# Nanobody substitutions against an Eisenbergiella response regulator

The target is a response regulator from Eisenbergiella, possibly a single domain of it: MEVVIFYDKEAEWYKQCMSEPETDCRLYFRPWEKVYENEWLEEGGPSLAAVVVNGAAGMNCCHEIRKRSRGLPVLWVSDQEGFLAESRRIPVQEFWTQPVSCRLLKRIIQCMLAEYRKSRPSG

The starting nanobody, numbered sequentially along its chain: QVQLVESGGGLVQAEGSLRLSCLVSGDVSEIYFMGWYRQAPGKQREFVARITEEDNILYADSVRGRFTISKDNSKKTLYLQMGSLQPEDTAVYYCRLLSDLFYWGQGTQVTVSS

Folding the sequences together gives this model.
């Protein structure tokens, strides 16, 4: 399974401390602006998108993902709890507020991937 | 089976205090996150407070300075000490746990009368 992680400068440090946690899970980091490109959707696209992007840029990134894919599970980690109401309107599946450690972020992603597989029809 | 059971809710007058408890029952592996959320009538569920395995604590702005989150690892219990309660704190309070999976409690009602 593949996970795309869209990030801003404040979240770039996750690239170094996020090791791939399981044999079937690969993490791909992209600057958040790459959400507007088609590359991350190629070859069937990811199983989950994480948006680790502060402020309104994170909200815009989540909106773009939802425009491009109705079913893709989205994790949004923001610096502002005030975005919680908007996260439900988009919607995203998980909304979390910084600070979030590498261990915590990895575990959230793992749990979301497990729950996504349970809810998805076979095939 | 992991279950979360909240207790300690009830009716209290404004400026009063309550202490909520959330007991984690069953075999649970490492606990990465425990937190409190609430949902008032006619409103969406909102974040209240959290504590992570690194003891990082965060409060919603609306409760900062009035509520205190804590945990007792030996009892597998999460607490929320709520002080200076106001009618706008009236809600169902939910416990959330992240371990091997995400878990939610059933909720406990807190009602603050004027």
């Amino acid at each position: 399974m593949e996970v795309v992680i869209f990030y801003d400068k404040e979240a770039e440090w996750y690239k170094q401390c996020m090791s791939e946690p399981e044999t079937d899970c690969r993490l791909y980091f992209r600057p958040w602006e790459k959400v507007y490109e088609n590359e991350w959707l190629e070859e069937g696209g990811p199983s989950l998108a994480a948006v680790v992007v502060n402020g309104a840029a994170g909200m815009n990134c989540c909106h773009e993902i939802r425009k491009r894919s109705r079913g893709l599970p989205v994790l949004w980690v923001s610096d502002q709890e005030g975005f919680l109401a908007e996260s439900r309107r988009i919607p995203v599946q998980e909304f979390w507020t910084q600070p979030v450690s590498c261990r915590l972020l990895k575990r959230i992603i793992q749990c979301m991937l497990a729950e996504y597989r349970k809810s998805r029809p076979s095939g | 089976q992991v279950q979360l059971v909240e207790s300690g809710g009830g009716l209290v007058q404004a400026e009063g205090s309550l202490r909520l408890s959330c007991l984690v029952s069953g075999d649970v592996s490492e606990i990465y996150f425990m937190g409190w959320y609430r949902q008032a009538p006619g409103k969406q569920r909102e974040f209240v407070a959290r504590i992570t395995e690194e003891d990082n604590i965060l409060y919603a702005d609306s409760v900062r300075g009035r509520f205190t989150i804590s945990k007792d690892n030996s009892k597998k219990t999460l607490y929320l000490q709520m002080g200076s309660l106001q009618p706008e704190d009236t809600a169902v309070y939910y416990c959330r746990l992240l371990s091997d999976l995400f878990y939610w409690g059933q909720g406990t009602q807190v009602t603050v009368s004027s």

All structures and effects on binding described here are a model's predictions, plausible estimates rather than measurements.

## D100H

In the starting design, our initial reference, the backbone of CDR3 residue Asp100 hydrogen-bonds to the target's Arg107. With histidine here, the mutant is expected to be a far weaker binder, and the model cannot place it reliably. Although the bond uses the backbone, the aspartate side chain may shape the loop or complement the arginine's charge.

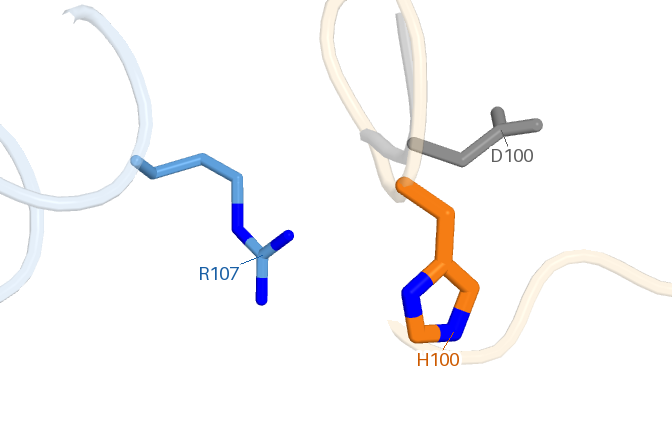
D100H beside target Arg107, with the old side chain gray, the new one orange and target residues blue. Dashes in these pictures mark polar contacts in a single prediction; the text goes by what most predictions agree on, which may be fewer bonds.

## R50D

Arg50, in CDR2, hydrogen-bonds to the target backbone at Thr97 and Pro99. Substituting aspartate gives a mutant far inferior by the score, with no dependable binding geometry. A short carboxylate presumably cannot replace arginine's long reach and its hydrogen donation to backbone carbonyls.

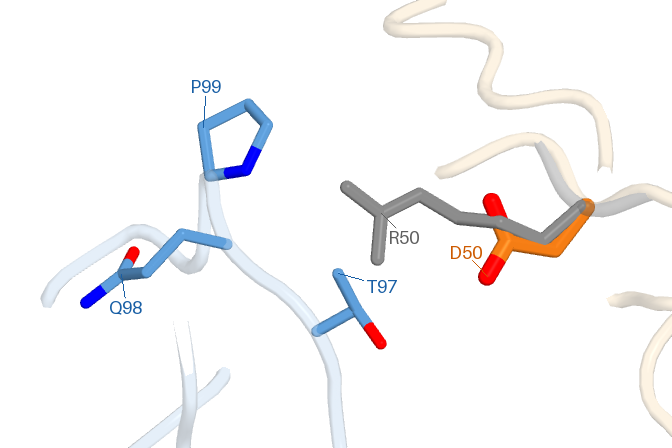
R50D laid onto the reference pose, near target Thr97, Gln98 and Pro99.

## E54R, R96F, L98S and L101F

In CDR2, Glu54 hydrogen-bonds to target Ser101. In CDR3, Arg96 forms a salt bridge with target Glu94, Leu98 rests against Arg107, Ile108 and Cys111, and Leu101 grazes Cys111 and Lys118.

Replacing all four is expected to give a much weaker binder, and its position on the target is uncertain. Losing both a charge pair and a hydrophobic contact is a plausible cause, though the individual effects cannot be separated.

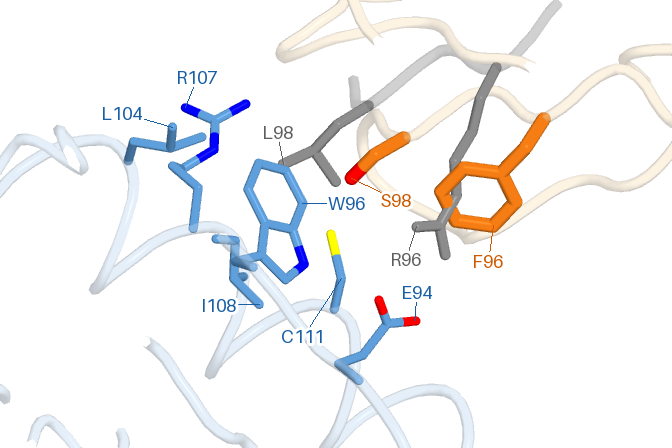
L98S and R96F with target Glu94, Trp96, Arg107, Ile108 and Cys111.

## N56Y, L58V, L98R and D100V

CDR2 residues Asn56 and Leu58 lie at a target loop, the former brushing Pro99 and the latter packing against Thr97. Leu98 and Asp100 both meet the helix bearing Arg107.

By the score, this mutant is greatly inferior, and no convincing complex emerges. Arg98 would bring positive charge to a largely nonpolar patch beside target Arg107, but any of the four substitutions could contribute.

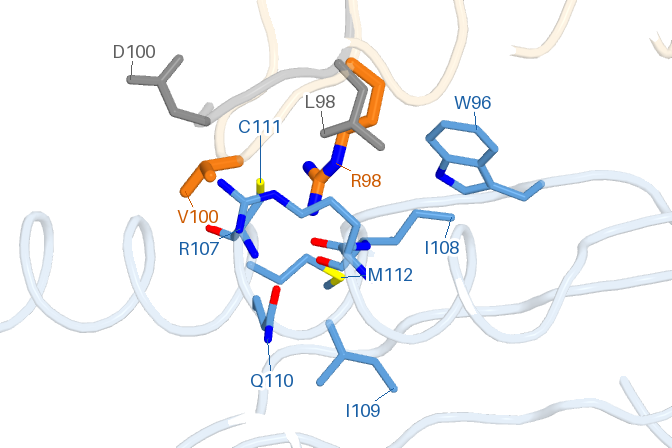
L98R and D100V laid onto the reference pose, near target Trp96, Arg107, Ile108 and Cys111.

## L101R

Leu101 makes only glancing contact with target Cys111 and Lys118. Arginine in its place is expected to make a weaker binder. The new charge sits near Lys118, and repulsion may explain why the nanobody shifts. Its Arg50 trades a backbone bond with target Thr97 for one with Phe95, and its Leu58 leaves Thr97.

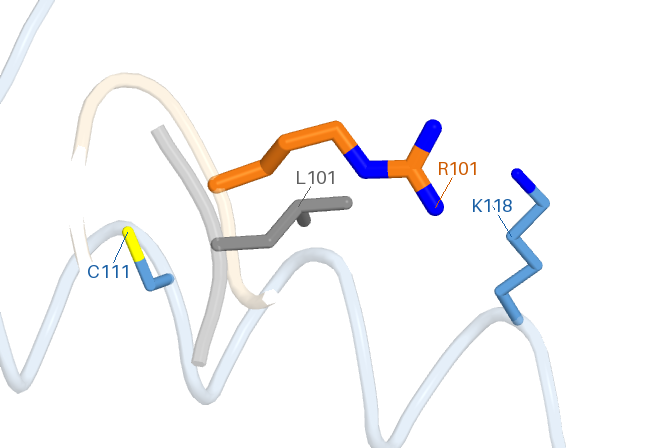
L101R with target Cys111 and Lys118.

## Y32E

Tyr32, in CDR1, lies against target Arg107. The glutamate mutant is inferior by the score, even though Glu32 forms salt bridges with both Arg103 and Arg107. The contacts do not explain the decline; exposed charge pairs may simply fail to repay the cost of shedding water.

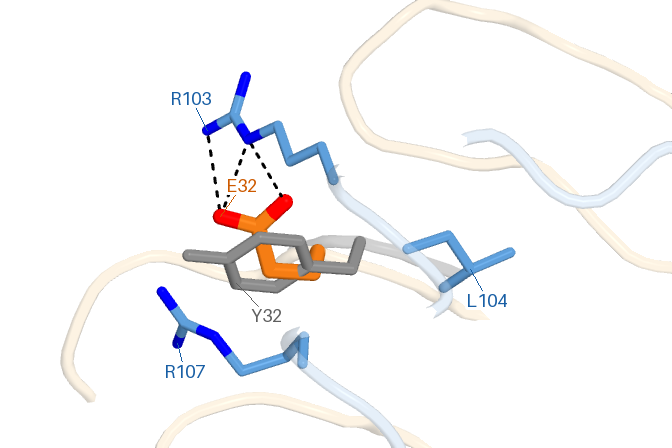
Y32E with target Arg103, Leu104 and Arg107.

## E30D, E53D, I57T and D100N

Glu30 in CDR1 and Glu53 in CDR2 each form a salt bridge with target Arg103. Ile57 has no consistent partner, while Asp100 bonds to Arg107 through its backbone.

These conservative substitutions together are expected to yield a weaker binder, whose placement is unresolved. Shortening two acids and neutralizing a third may loosen the hold on the arginines. The starting design remains the reference.

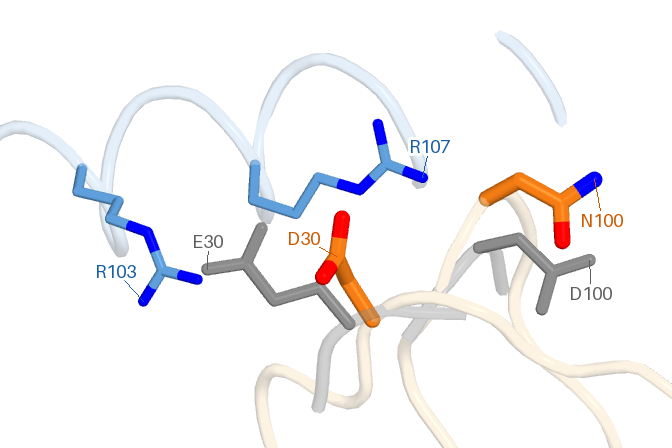
D100N and E30D with target Arg103 and Arg107.

## E53D, N56P, L58S and L101R

Here the substitutions affect Glu53, paired with target Arg103; Asn56, skimming Pro99; Leu58, against Thr97; and Leu101, at the fringe near Cys111 and Lys118. The mutant is superior by the score and becomes the reference, carrying all four forward.

Asp53 keeps the salt bridge, Pro56 and Ser58 lightly touch Pro99, and Arg101 brushes Arg107, Cys111 and Glu115. Nearby, the binder's Arg50 gains packing with Trp96, Glu54 with Arg103, and Asp55 bonds to the Ser101 backbone. CDR2 may be better seated, perhaps stiffened by proline. No single substitution can take the credit, and L101R was unfavorable alone.

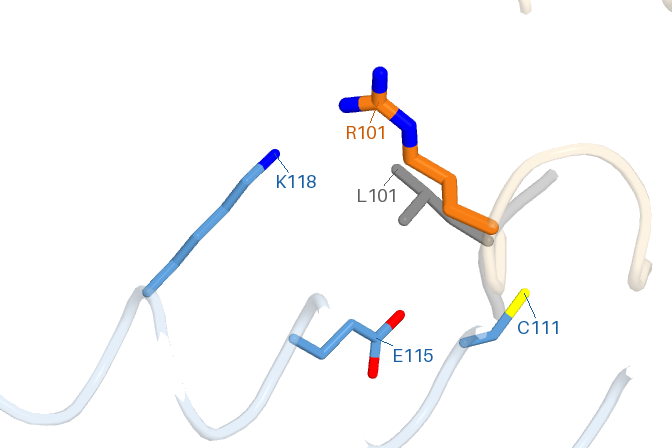
L101R with target Cys111, Glu115 and Lys118.

## F33E and S99T

Phe33, in CDR1, packs against target Trp96, and the backbone of CDR3 residue Ser99 bonds to Arg107. The double mutant is expected to be a weaker binder than the new reference.

Glu33 still meets Trp96, but Thr99 loses the hydrogen bond and the nanobody moves. Its Arg50 gives up both bonds to the target backbone, while framework salt bridges to target Arg88 and Glu81 appear without making up the difference. A carboxylate may be a poor neighbor for the tryptophan ring.

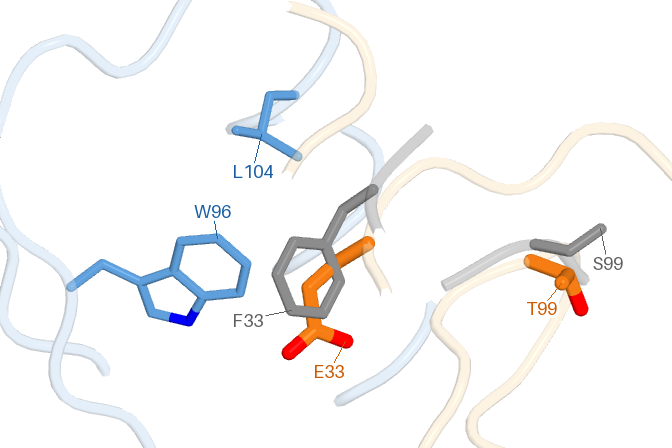
F33E and S99T with target Trp96 and Leu104.

## S99G and F102H

Along with Ser99, which bonds to Arg107, this mutant changes Phe102, the CDR3 ring nestled among target Glu94, Trp96, Ile108 and Cys111. It proves far inferior by the score and has no trustworthy docked position. Histidine is probably too polar for this patch, and glycine may also loosen the loop.

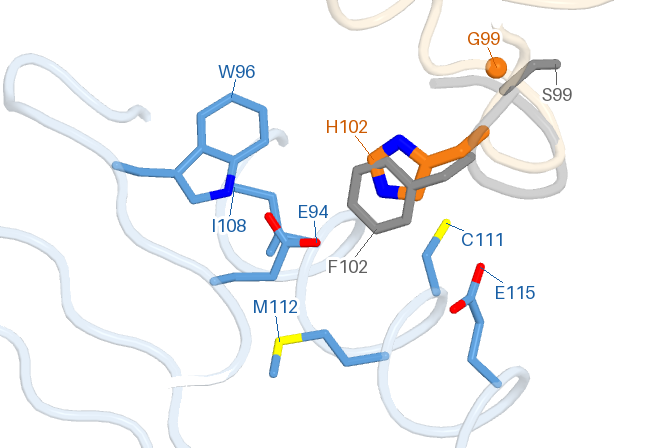
F102H and S99G with target Glu94, Trp96, Ile108, Cys111 and Met112.

## S58W

Ser58 only skims target Pro99. With tryptophan there, a weaker binder is expected. The ring does pack against Pro99, but the binder's Arg50 loses contact with Trp96 and its Tyr32 with Arg103. The added bulk seems to disturb the fit elsewhere.

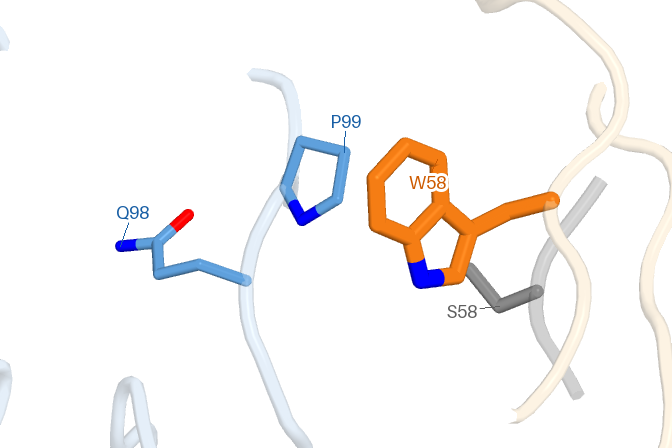
S58W with target Gln98 and Pro99.

## F33L

This substitution changes only Phe33, the CDR1 partner of target Trp96. The mutant is expected to be a much stronger binder, and Leu33 is carried into the new reference.

Leucine reaches both Trp96 and Leu104. The binder's Tyr32 also gains Leu104, while Glu30 pairs with Arg107 and Glu54 replaces Asp53 in the bridge to Arg103. Some contacts lapse, including that of Phe102 with Trp96. A smaller, still hydrophobic side chain probably lets CDR1 settle more closely against the helix.

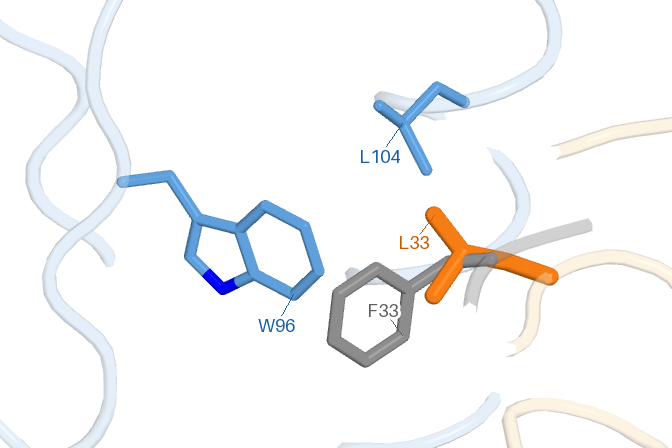
F33L with target Trp96 and Leu104.

## Y32L and Y59K

Tyr32 now packs against target Arg103, Leu104 and Arg107 and hydrogen-bonds to the Leu104 backbone. Tyr59, in CDR2, has marginal contact with Glu81. Changing both leaves the mutant far inferior by the score.

Leu32 preserves the packing but not the hydrogen bond, Lys59 forms no salt bridge with Glu81, and Phe102 loses contact with Glu115. The missing polar group at position 32 may matter, but these modest changes do not fully explain so large a drop.

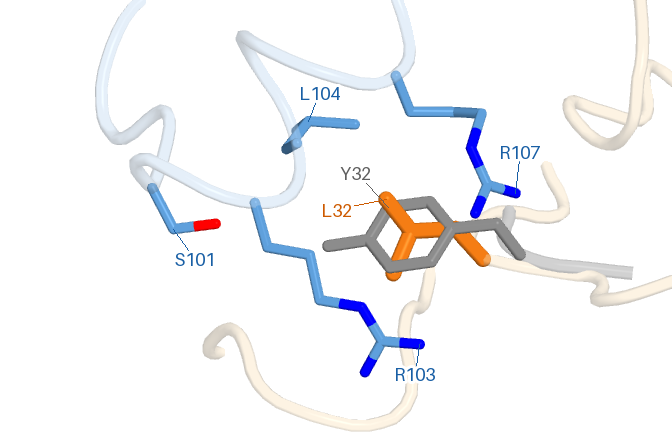
Y32L with target Ser101, Arg103, Leu104 and Arg107.

## Y32I and L98R

Tyr32, with its packing and its bond to target Leu104, is replaced together with Leu98, which contacts Trp96, Arg107, Ile108 and Cys111. A far weaker binder is expected, and the model finds no reliable arrangement. Every mutant lacking Leu98 has fared this badly, which suggests a need for hydrophobic packing there, although none changes it alone.

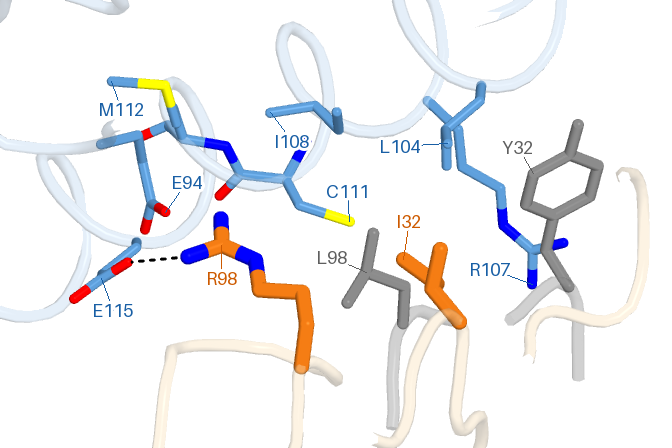
L98R and Y32I with target Glu94, Leu104, Arg107, Ile108 and Cys111.

## Y32S and S99R

This pair removes the Tyr32 ring from target Arg103, Leu104 and Arg107, and alters Ser99, whose backbone bonds to Arg107. The result is superior by the score, so both substitutions join the reference.

Ser32 hydrogen-bonds to Arg103, whereas Arg99 only brushes Arg107 and Cys111. The binder's Leu33 moves from Trp96 and Leu104 to Arg103 and Arg107, Thr52 takes up Leu104, and Glu30 loses its bridge to Arg107. Serine may make room for this repacking, but its share cannot be separated from that of Arg99.

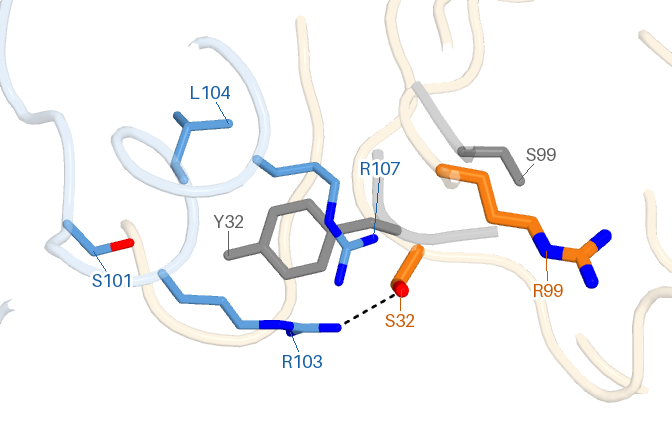
Y32S and S99R with target Ser101, Arg103, Leu104 and Arg107.

## S32G and S58T

Ser32 bonds to target Arg103, and Ser58 sits at the edge of Pro99. With both replaced, the mutant is about level by the score, and the reference stands.

Gly32 has no lasting contact, and Thr58 lightly touches Thr97 and Pro99. The binder's Leu33 exchanges Arg103 for Leu104, which Asp55 also reaches. The serine's hydrogen bond thus appears dispensable, or its loss is offset.

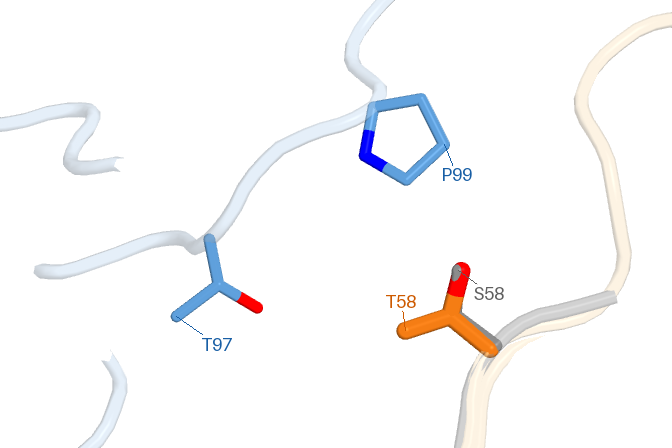
S58T with target Thr97 and Pro99.

## What the predictions favor

The best design combines Y32S, F33L, E53D, N56P, L58S, S99R and L101R. It has a confidently modelled interface and is expected to be a far stronger binder than the start.

Its sequence is: QVQLVESGGGLVQAEGSLRLSCLVSGDVSEISLMGWYRQAPGKQREFVARITDEDPISYADSVRGRFTISKDNSKKTLYLQMGSLQPEDTAVYYCRLLRDRFYWGQGTQVTVSS

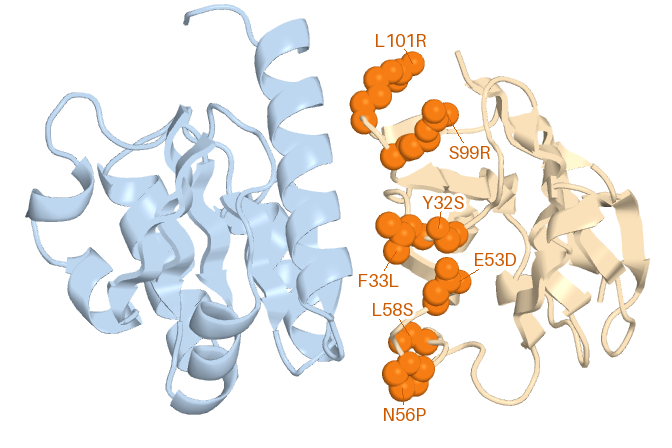
The final complex, with the target pale blue, the binder pale orange and side chains that differ from the start as orange spheres.

The predictions favor hydrophobic CDR3 side chains on the target's helix and adjoining strand: Leu98 against Trp96, Arg107, Ile108 and Cys111, and Phe102 against Glu94, Cys111, Met112 and Glu115. Beside them, the binder's Arg96 pairs with Glu94. Support for these three residues comes from combined substitutions, while single substitutions argue for keeping Asp100 and Arg50, the long donor to the target backbone at Thr97 and Pro99.

In CDR1, leucine is preferred to phenylalanine at position 33, the clearest isolated gain, and a small residue suits position 32 alongside Arg99. In CDR2, the favored design has an acid at 53 for target Arg103, Asp55 bonding to Ser101, Pro56 against Pro99 and a small side chain at 58. Framework residues Gln44 and Arg45 hold target Arg88, and Asp61 bonds to Glu81 through its backbone despite their like charges; these positions are untested.

The predictions discourage polar or charged replacements at 98 and 102, an acid at 32, 33 or 50, and great bulk at 58. Arginine at 101, close to target Lys118, is tolerated only in combination here. An added salt bridge or larger contact is best avoided when it displaces the packing and backbone hydrogen bonds already in place.